Student: The target is a bacterial CoA-binding domain-containing protein. Its site mixes a helix end, strands and loops, with acidic, polar and aromatic side chains. How does a nanobody grip such a surface and repay the cost of displacing water?

Here is the target: METVAVVGASPLKDRYSNKAINMLNEYGHTPVPIAFKHKTIEGETVYQGLSDIPHPIDTVTMYVGVPRQEKIIKDILALKPKRVIFNPNTENPAVYDRLRSAGIQVQEACTLVLLKTNQY

And the starting nanobody: QVKLEESGGGLVQAGGSLRLSCAASGRTDSINKMGWFRQTPGKERELVAAIIWKVGRTHYADSVKGRFTISRDNAKSTVYLQMNSLKPEDTAVYYCAARYRGRYGDYWGPGTQVTVSS

The two are predicted to dock like this:
């Protein structure tokens, strides 16, 4: 059971990041949505940035594209989670060596598929 | 906030069974997860079993799989831990815990002692 930051969280139920929040809860994890707007998403407290989270994070799951990742990667390096999951359309190979050198596991995968197939 | 009350602990011989109950009262409408932890002296609390309130999905520690079963009664806001084939190493204080959606951290009951004699 992990605490999981969901970067690019959305209140819209058809978005993959919204489905991830619900599925993480269903599988016994604790999702922590990161979004610029909104105070709550799916009943979870929303933080504007990873640096605003007042507790440890085990996994960061990425739902924003490369152009929006620059600050997020810096914050991840400071946060030092165990793992970062890059969901489809968020892959950023240019940063993977930096993350791995900091001791952070990097995984390209769909978070929903990992959960559904018991590979999370 | 929520009040958690455990019952069903006690002394039992190895190979025996016990059923723990945890009744939740007060503000229960946004509880997301409930479960059981245990602690022996000198060790950290460890998860034993958990149930996701709305969907009923369960999780177990490897040390109890196949012997313990967590279940719930939605009408009574109560979770149960059926403990079968008890071993001396199951001796611990068992704590009920609840987690509200949107909150970090758990709410805890006062705990109930389970003692398994050889």
């Amino acid at each position: 059971m992990e605490t999981v930051a969901v970067v690019g969280a959305s209140p819209l139920k058809d978005r993959y990041s919204n489905k991830a929040i619900n599925m993480l809860n269903e599988y016994g994890h604790t999702p922590v949505p990161i979004a610029f707007k909104h105070k709550t998403i799916e009943g979870e407290t929303v933080y504007q940035g990873l640096s605003d989270i007042p507790h440890p994070i085990d996994t960061v799951t990425m739902y924003v594209g490369v152009p929006r990742q620059e600050k997020i990667i810096k914050d991840i390096l400071a946060l030092k989670p165990k793992r970062v999951i890059f969901n489809p359309n968020t892959e950023n190979p240019a940063v993977y060596d930096r993350l791995r050198s900091a001791g952070i596991q990097v995984q390209e995968a769909c978070t929903l598929v990992l959960l559904k197939t018991n590979q999370y | 906030q929520v009040k958690l009350e455990e019952s069903g602990g006690g002394l039992v011989q190895a190979g025996g069974s016990l059923r723990l109950s945890c009744a939740a009262s007060g503000r229960t409408d946004s509880i997301n997860k409930m479960g059981w932890f245990r602690q022996t002296p000198g060790k950290e609390r460890e998860l034993v079993a958990a149930i996701i309130w709305k969907v009923g999905r369960t999780h177990y520690a490897d040390s109890v799989k196949g012997r313990f079963t967590i279940s719930r009664d939605n009408a009574k806001s109560t979770v149960y831990l059926q403990m079968n084939s008890l071993k001396p190493e199951d001796t611990a204080v068992y704590y009920c815990a609840a987690r509200y959606r949107g909150r970090y951290g758990d709410y805890w009951g006062p705990g109930t002692q389970v003692t398994v004699s050889s």

Tutor: Buried polar groups need partners, and nonpolar ones need a snug fit. All structures and binding effects here are model predictions, not experimental findings. Numbering is sequential along each chain, with no antibody scheme. Edits are always in the binder, and each variant is compared with the parent, the best design so far. The starting design has no reliable pose.

Student: Tell me whether D106L affects how the binder binds the target.

Tutor: It seems to: predicted binding improves greatly, and this becomes the parent. A defined pose appears, yet the new CDR3 leucine makes no consistent target contact, so contacts don't explain the gain. Removing a negative charge may help near an acidic site, or the loop may sit differently.

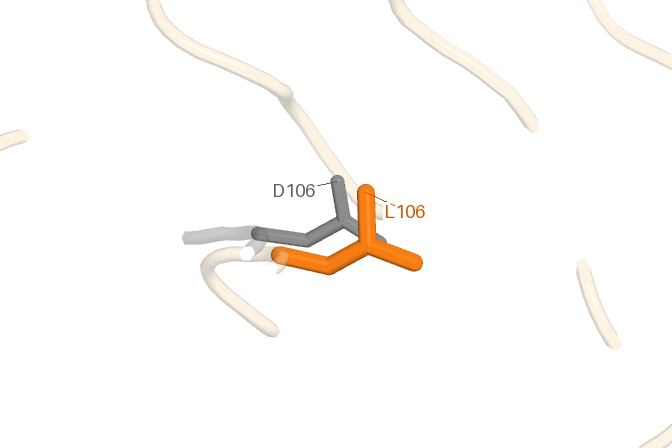
D106L, with no target residue near enough to draw; close-ups show the old side chain in gray, the new in orange and target residues in blue. These views use one predicted model apiece and draw its polar contacts as dashes; some don't hold up in repeat predictions, and the text doesn't count them.

Student: Is the Y104R variant worth pursuing for binding?

Tutor: No, it is predicted to bind far worse. The CDR3 tyrosine rests against target T3 and H55, and with arginine the pose becomes uncertain. A flexible, charged side chain probably replaces that ring's packing poorly.

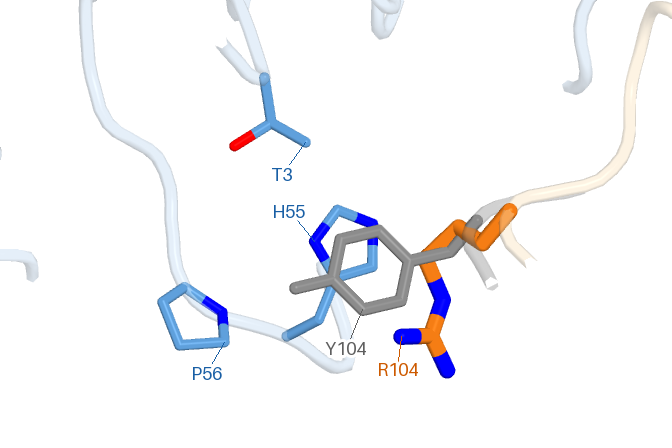
Y104R beside target T3, H55 and P56.

Student: Is A50T/R99N/R101N/G102T likely to be harmful to binding?

Tutor: Yes, it is predicted to be very harmful, and no dependable pose remains. In the parent, A50 in CDR2 touches target M1. In CDR3, R99 hydrogen-bonds to target N25, lies against T30 and forms a salt bridge with E44. Binder R101 bonds to the target's E42 backbone, while binder G102 uses its backbone to bond with E44 and T45. Much of that polar network is disturbed at once, so no single edit can be blamed.

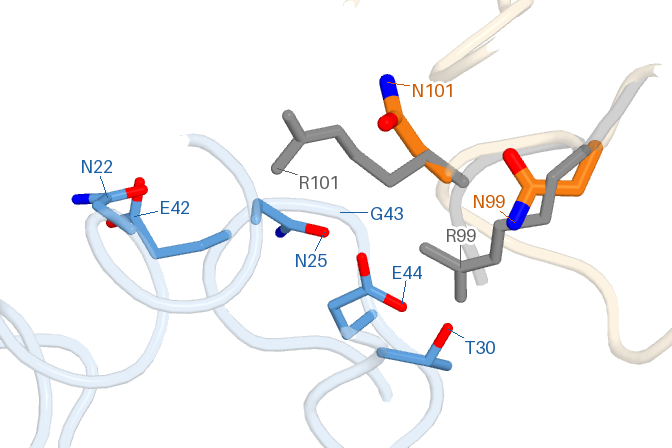
R101N and R99N laid onto the parent's pose, near target N25, T30 and E42 to E44.

Student: What does K33S/I52V/G102P/Y104N do to the strength of the complex?

Tutor: It weakens the modelled complex sharply, leaving the pose unresolved. The parent's K33, in CDR1, bonds to the backbone of target G28, and its I52, in CDR2, packs against target E26 and G28. Serine has less reach than lysine, proline lacks glycine's backbone NH, and asparagine gives up the ring at 104. Any of these could contribute.

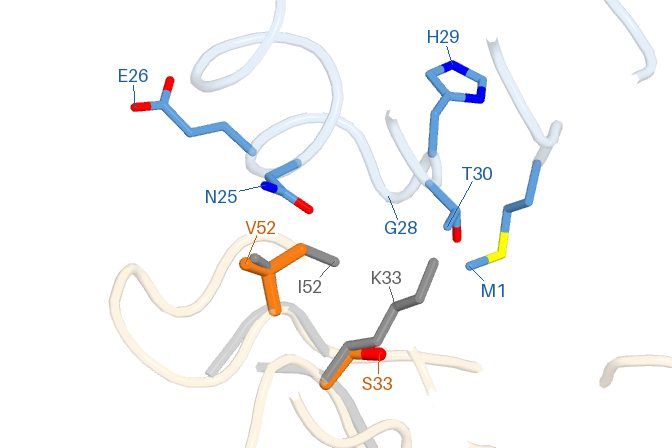
I52V and K33S laid onto the parent's pose, near target M1, E26, G28 and T30.

Student: Could Y104F boost the binder's affinity for the target?

Tutor: No, it is predicted to reduce binding. Phenylalanine keeps the contact with target H55 but loses T3. Only the hydroxyl is removed, which suggests that it helps this ring fit against the target.

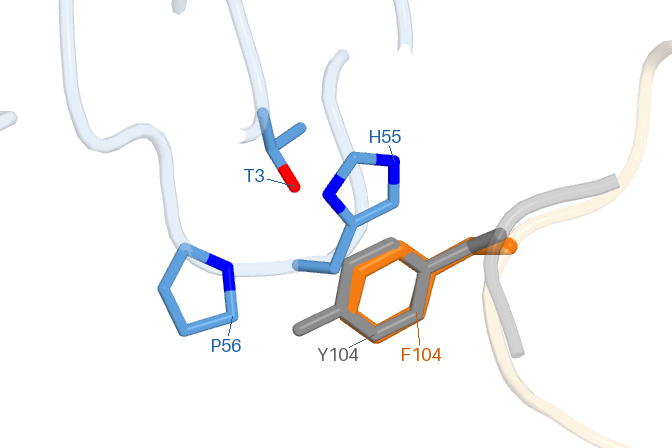
Y104F beside target T3, H55 and P56.

Student: Would you expect R101Q to loosen this binder's hold on the target?

Tutor: No, the predicted hold is about the same, and the parent stays. Glutamine still bonds to the target's E42 backbone and touches G43, though packing against E44 goes. A neutral hydrogen-bond donor apparently suffices here.

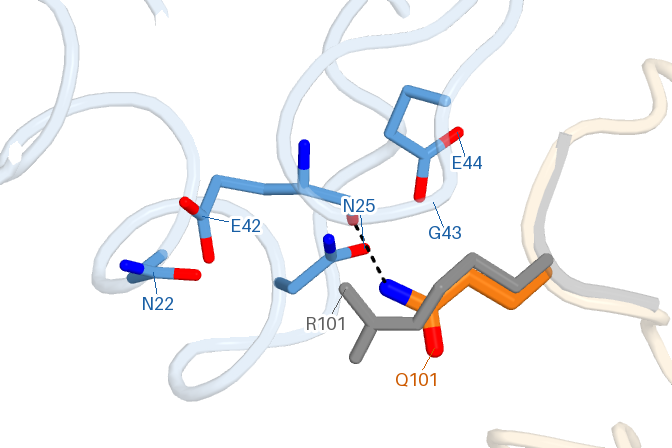
R101Q near target N25 and E42 to E44.

Student: Tell me whether I52V/R103S affects binding.

Tutor: It seems to: computed binding improves, and both edits are carried forward. Valine keeps target E26 but no longer reaches G28. In CDR3, serine grazes target T30, where arginine has no lasting contact. These small shifts don't explain the gain or show which edit earns it.

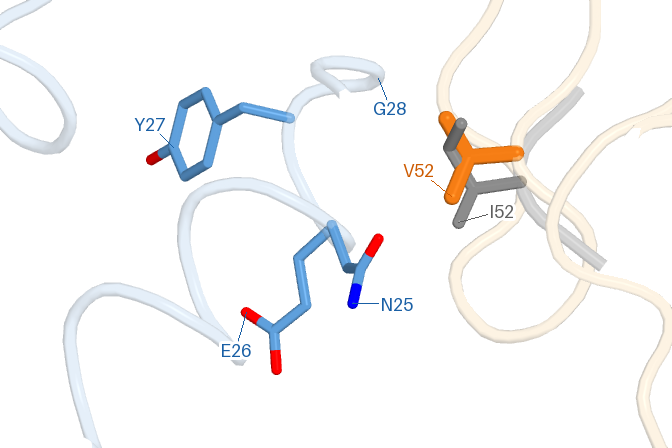
I52V beside target N25 to G28.

Student: Is V52I/K54G/G56D/S103R worth pursuing?

Tutor: No, it is predicted to bind worse. Isoleucine regains target G28, arginine brushes T30 just as serine does, and CDR2 positions 54 and 56 stay clear of the target. The variant undoes the previous pair of edits and also makes CDR2 more negative, and either could matter. An added contact need not mean a better design.

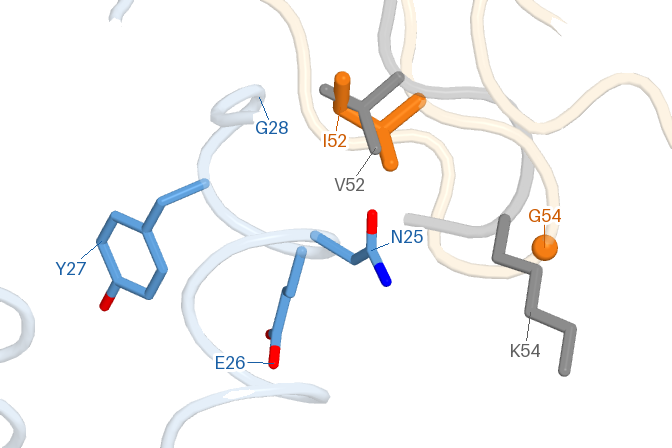
V52I and K54G, with target N25 to G28.

Student: Is V52Q/R57V likely to harm binding?

Tutor: Yes, the predicted harm is severe, and the binder has no settled placement. The parent's R57, in CDR2, bonds to the backbone of target E26 and lies against Y27 at the helix end. Valine cannot make that side-chain hydrogen bond, while glutamine makes the packing position 52 polar. Their effects can't be separated.

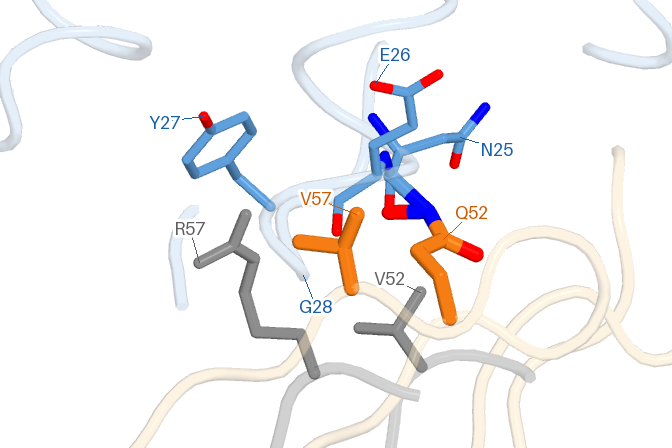
V52Q and R57V near target N25 to G28.

Student: What does V52R/V55T/R99N/G102Y do to the complex?

Tutor: It is predicted to weaken it greatly, with no trustworthy pose. The parent's CDR2 valines both pack against target E26, and both become more polar. CDR3 also loses the arginine that pairs with target E44 and gains a bulky ring at 102. Both sides of the interface may suffer.

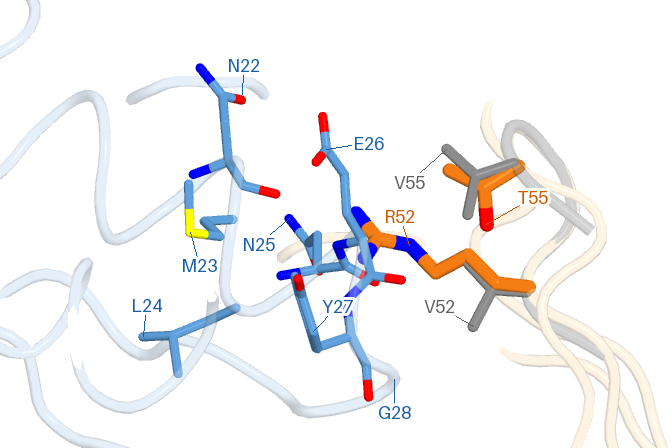
V52R and V55T laid onto the parent's pose, near target N22 to G28.

Student: Could K33T/V55R/R57I/R101K boost affinity?

Tutor: No, computed binding stays about level, so the parent is kept. Binder R55 adds a salt bridge with target E26 and packing against Y27. I57 keeps Y27 but drops the bond to E26, T33 keeps M1 but drops the bond to G28, and K101 still bonds to the E42 backbone. Elsewhere, binder N32 gains backbone partners in target N25 and H29, while the R99 salt bridge, the V52 packing and the G102 bond to T45 disappear. Gains and losses may cancel, but R57 is evidently replaceable in this setting.

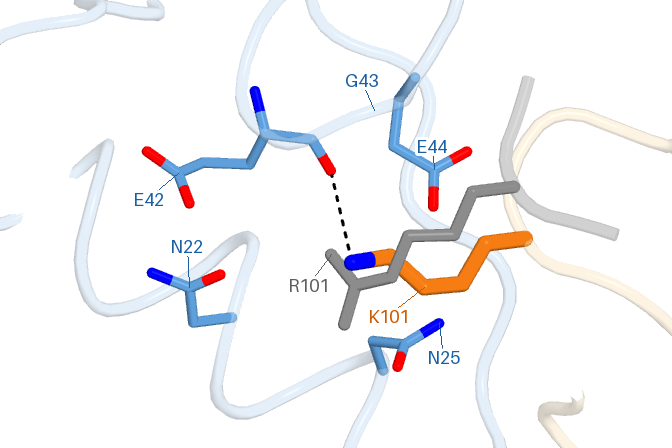
R101K near target N22, N25 and E42 to E44.

Student: Would you expect R57K/G102R to loosen the hold?

Tutor: Yes, the modelled hold loosens drastically, and the pose is no longer clear. Lysine keeps the charge near target E26, though not arginine's shape. Since the previous variant tolerates losing R57, I suspect G102R more: a large side chain may keep the binder's backbone from reaching target E44 and T45. That remains an inference.

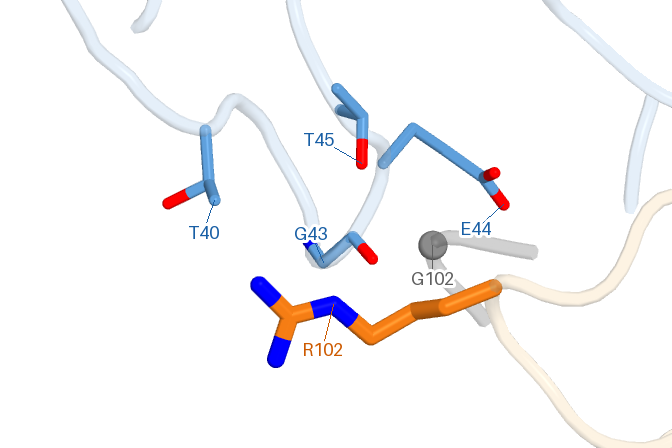
G102R near target T40 and G43 to T45.

Student: Tell me whether A50P/R57E/R99T/G102F affects binding.

Tutor: It seems to: predicted binding falls steeply, without a convincing pose. Proline may distort the binder where A50 meets target M1, and glutamate brings a like charge toward target E26. Threonine cannot form the salt bridge to E44, and phenylalanine may crowd the backbone bonds at 102. Each is a plausible cause.

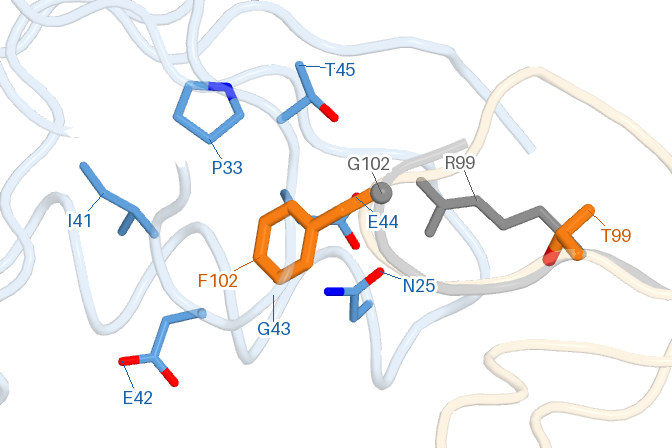
G102F and R99T laid onto the parent's pose, near target N25, P33 and I41 to T45.

Student: Is W53L worth pursuing for binding?

Tutor: Yes, it is predicted to bind better and becomes the parent. Neither residue at this CDR2 position touches the target consistently, so contacts offer no explanation. The smaller side chain might let the loop present its neighbours better.

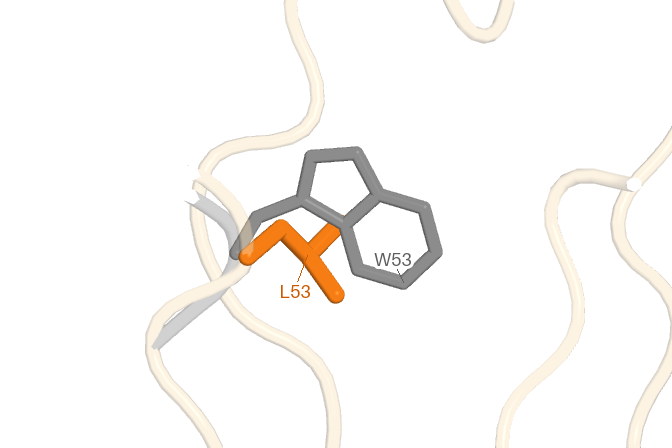
W53L, with no target residue near enough to draw.

Student: Is K33T/H59N/S103K/Y104L likely to be harmful?

Tutor: No, it is expected to be beneficial, and all four edits are kept. Binder L104 trades target T3 for Y47 and P54 while retaining H55, ring-shaped partners that suit a nonpolar side chain. T33 gives up hydrogen bonds to target G28 and T30, and N59 in CDR2 gives up one to Y27, leaving both with only glancing contacts. K103 skims target T30 and E44. Meanwhile, binder N32 and R99 gain bonds to the backbones of target N25 and H29, respectively. This variant alone can't apportion the credit.

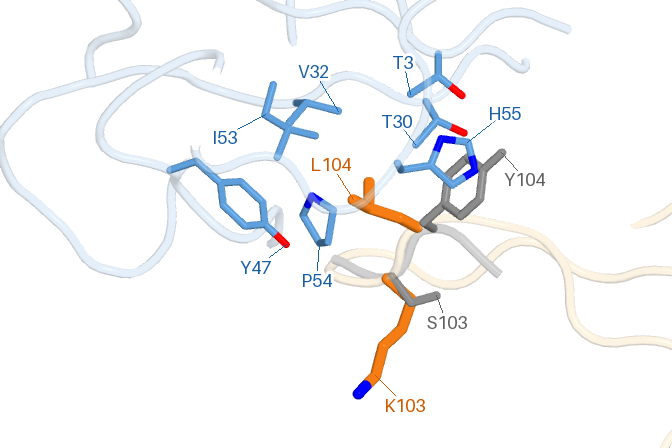
Y104L and S103K near target T30, Y47, P54 and H55.

Student: What does L104Y do to the strength of the complex?

Tutor: It weakens the predicted complex, so leucine stays. Tyrosine returns to target T3 and H55, abandoning Y47 and P54. Binder R101 gains a bond to target N22 and a salt bridge with E44, but R99 loses its own bridge, and G102 loses its backbone bond with target G43. This isolates a benefit of leucine in this parent, perhaps through both its packing and the way it seats CDR3.

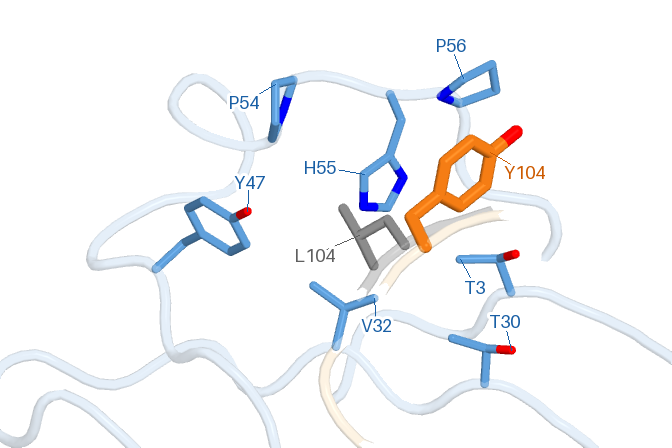
L104Y near target T3, Y47, P54 and H55.

Student: Which design comes out best overall?

Tutor: The one carrying K33T/I52V/W53L/H59N/R103K/Y104L/D106L relative to the start. It is predicted to bind far better, with a well-defined interface.

Its sequence is: QVKLEESGGGLVQAGGSLRLSCAASGRTDSINTMGWFRQTPGKERELVAAIVLKVGRTNYADSVKGRFTISRDNAKSTVYLQMNSLKPEDTAVYYCAARYRGKLGLYWGPGTQVTVSS

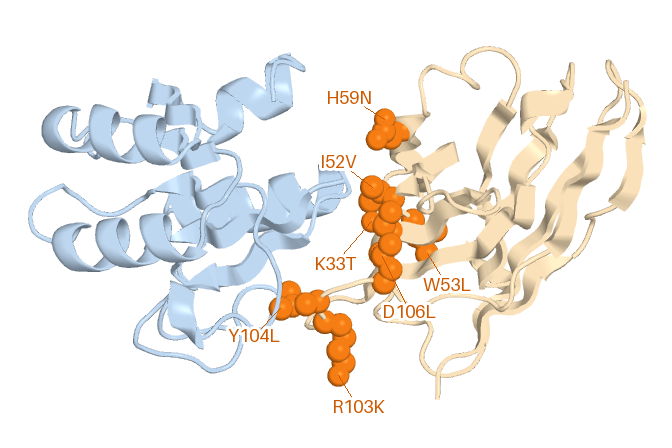
The final complex, with the target pale blue, the binder pale orange and side chains that differ from the start as orange spheres.

Student: So what does this target want from a binder?

Tutor: At the target's helix end, the predictions favor compact nonpolar side chains, binder V52 and V55, against E26. Binder N32 hydrogen-bonds to target N25, and R57 to E26 and Y27. An arginine at 55 with isoleucine at 57 is tolerated alongside other edits.

In CDR3, they favor R99, which links target N25, H29, T30 and E44, and G102, whose backbone bonds to target G43 through T45. Every variant replacing either fares far worse, though always with other edits present. Binder position 101 accepts arginine or glutamine as a donor to the target's E42 backbone. At 104, leucine against target Y47, P54 and H55 is preferred to tyrosine, which in an earlier parent beats phenylalanine and, by far, arginine.

Away from direct contact, the predictions favor leucine at binder positions 53 and 106. They argue against aspartate at 106 and arginine at 104 and, less certainly, against polar residues at 52, shortening R99 or adding any side chain at 102.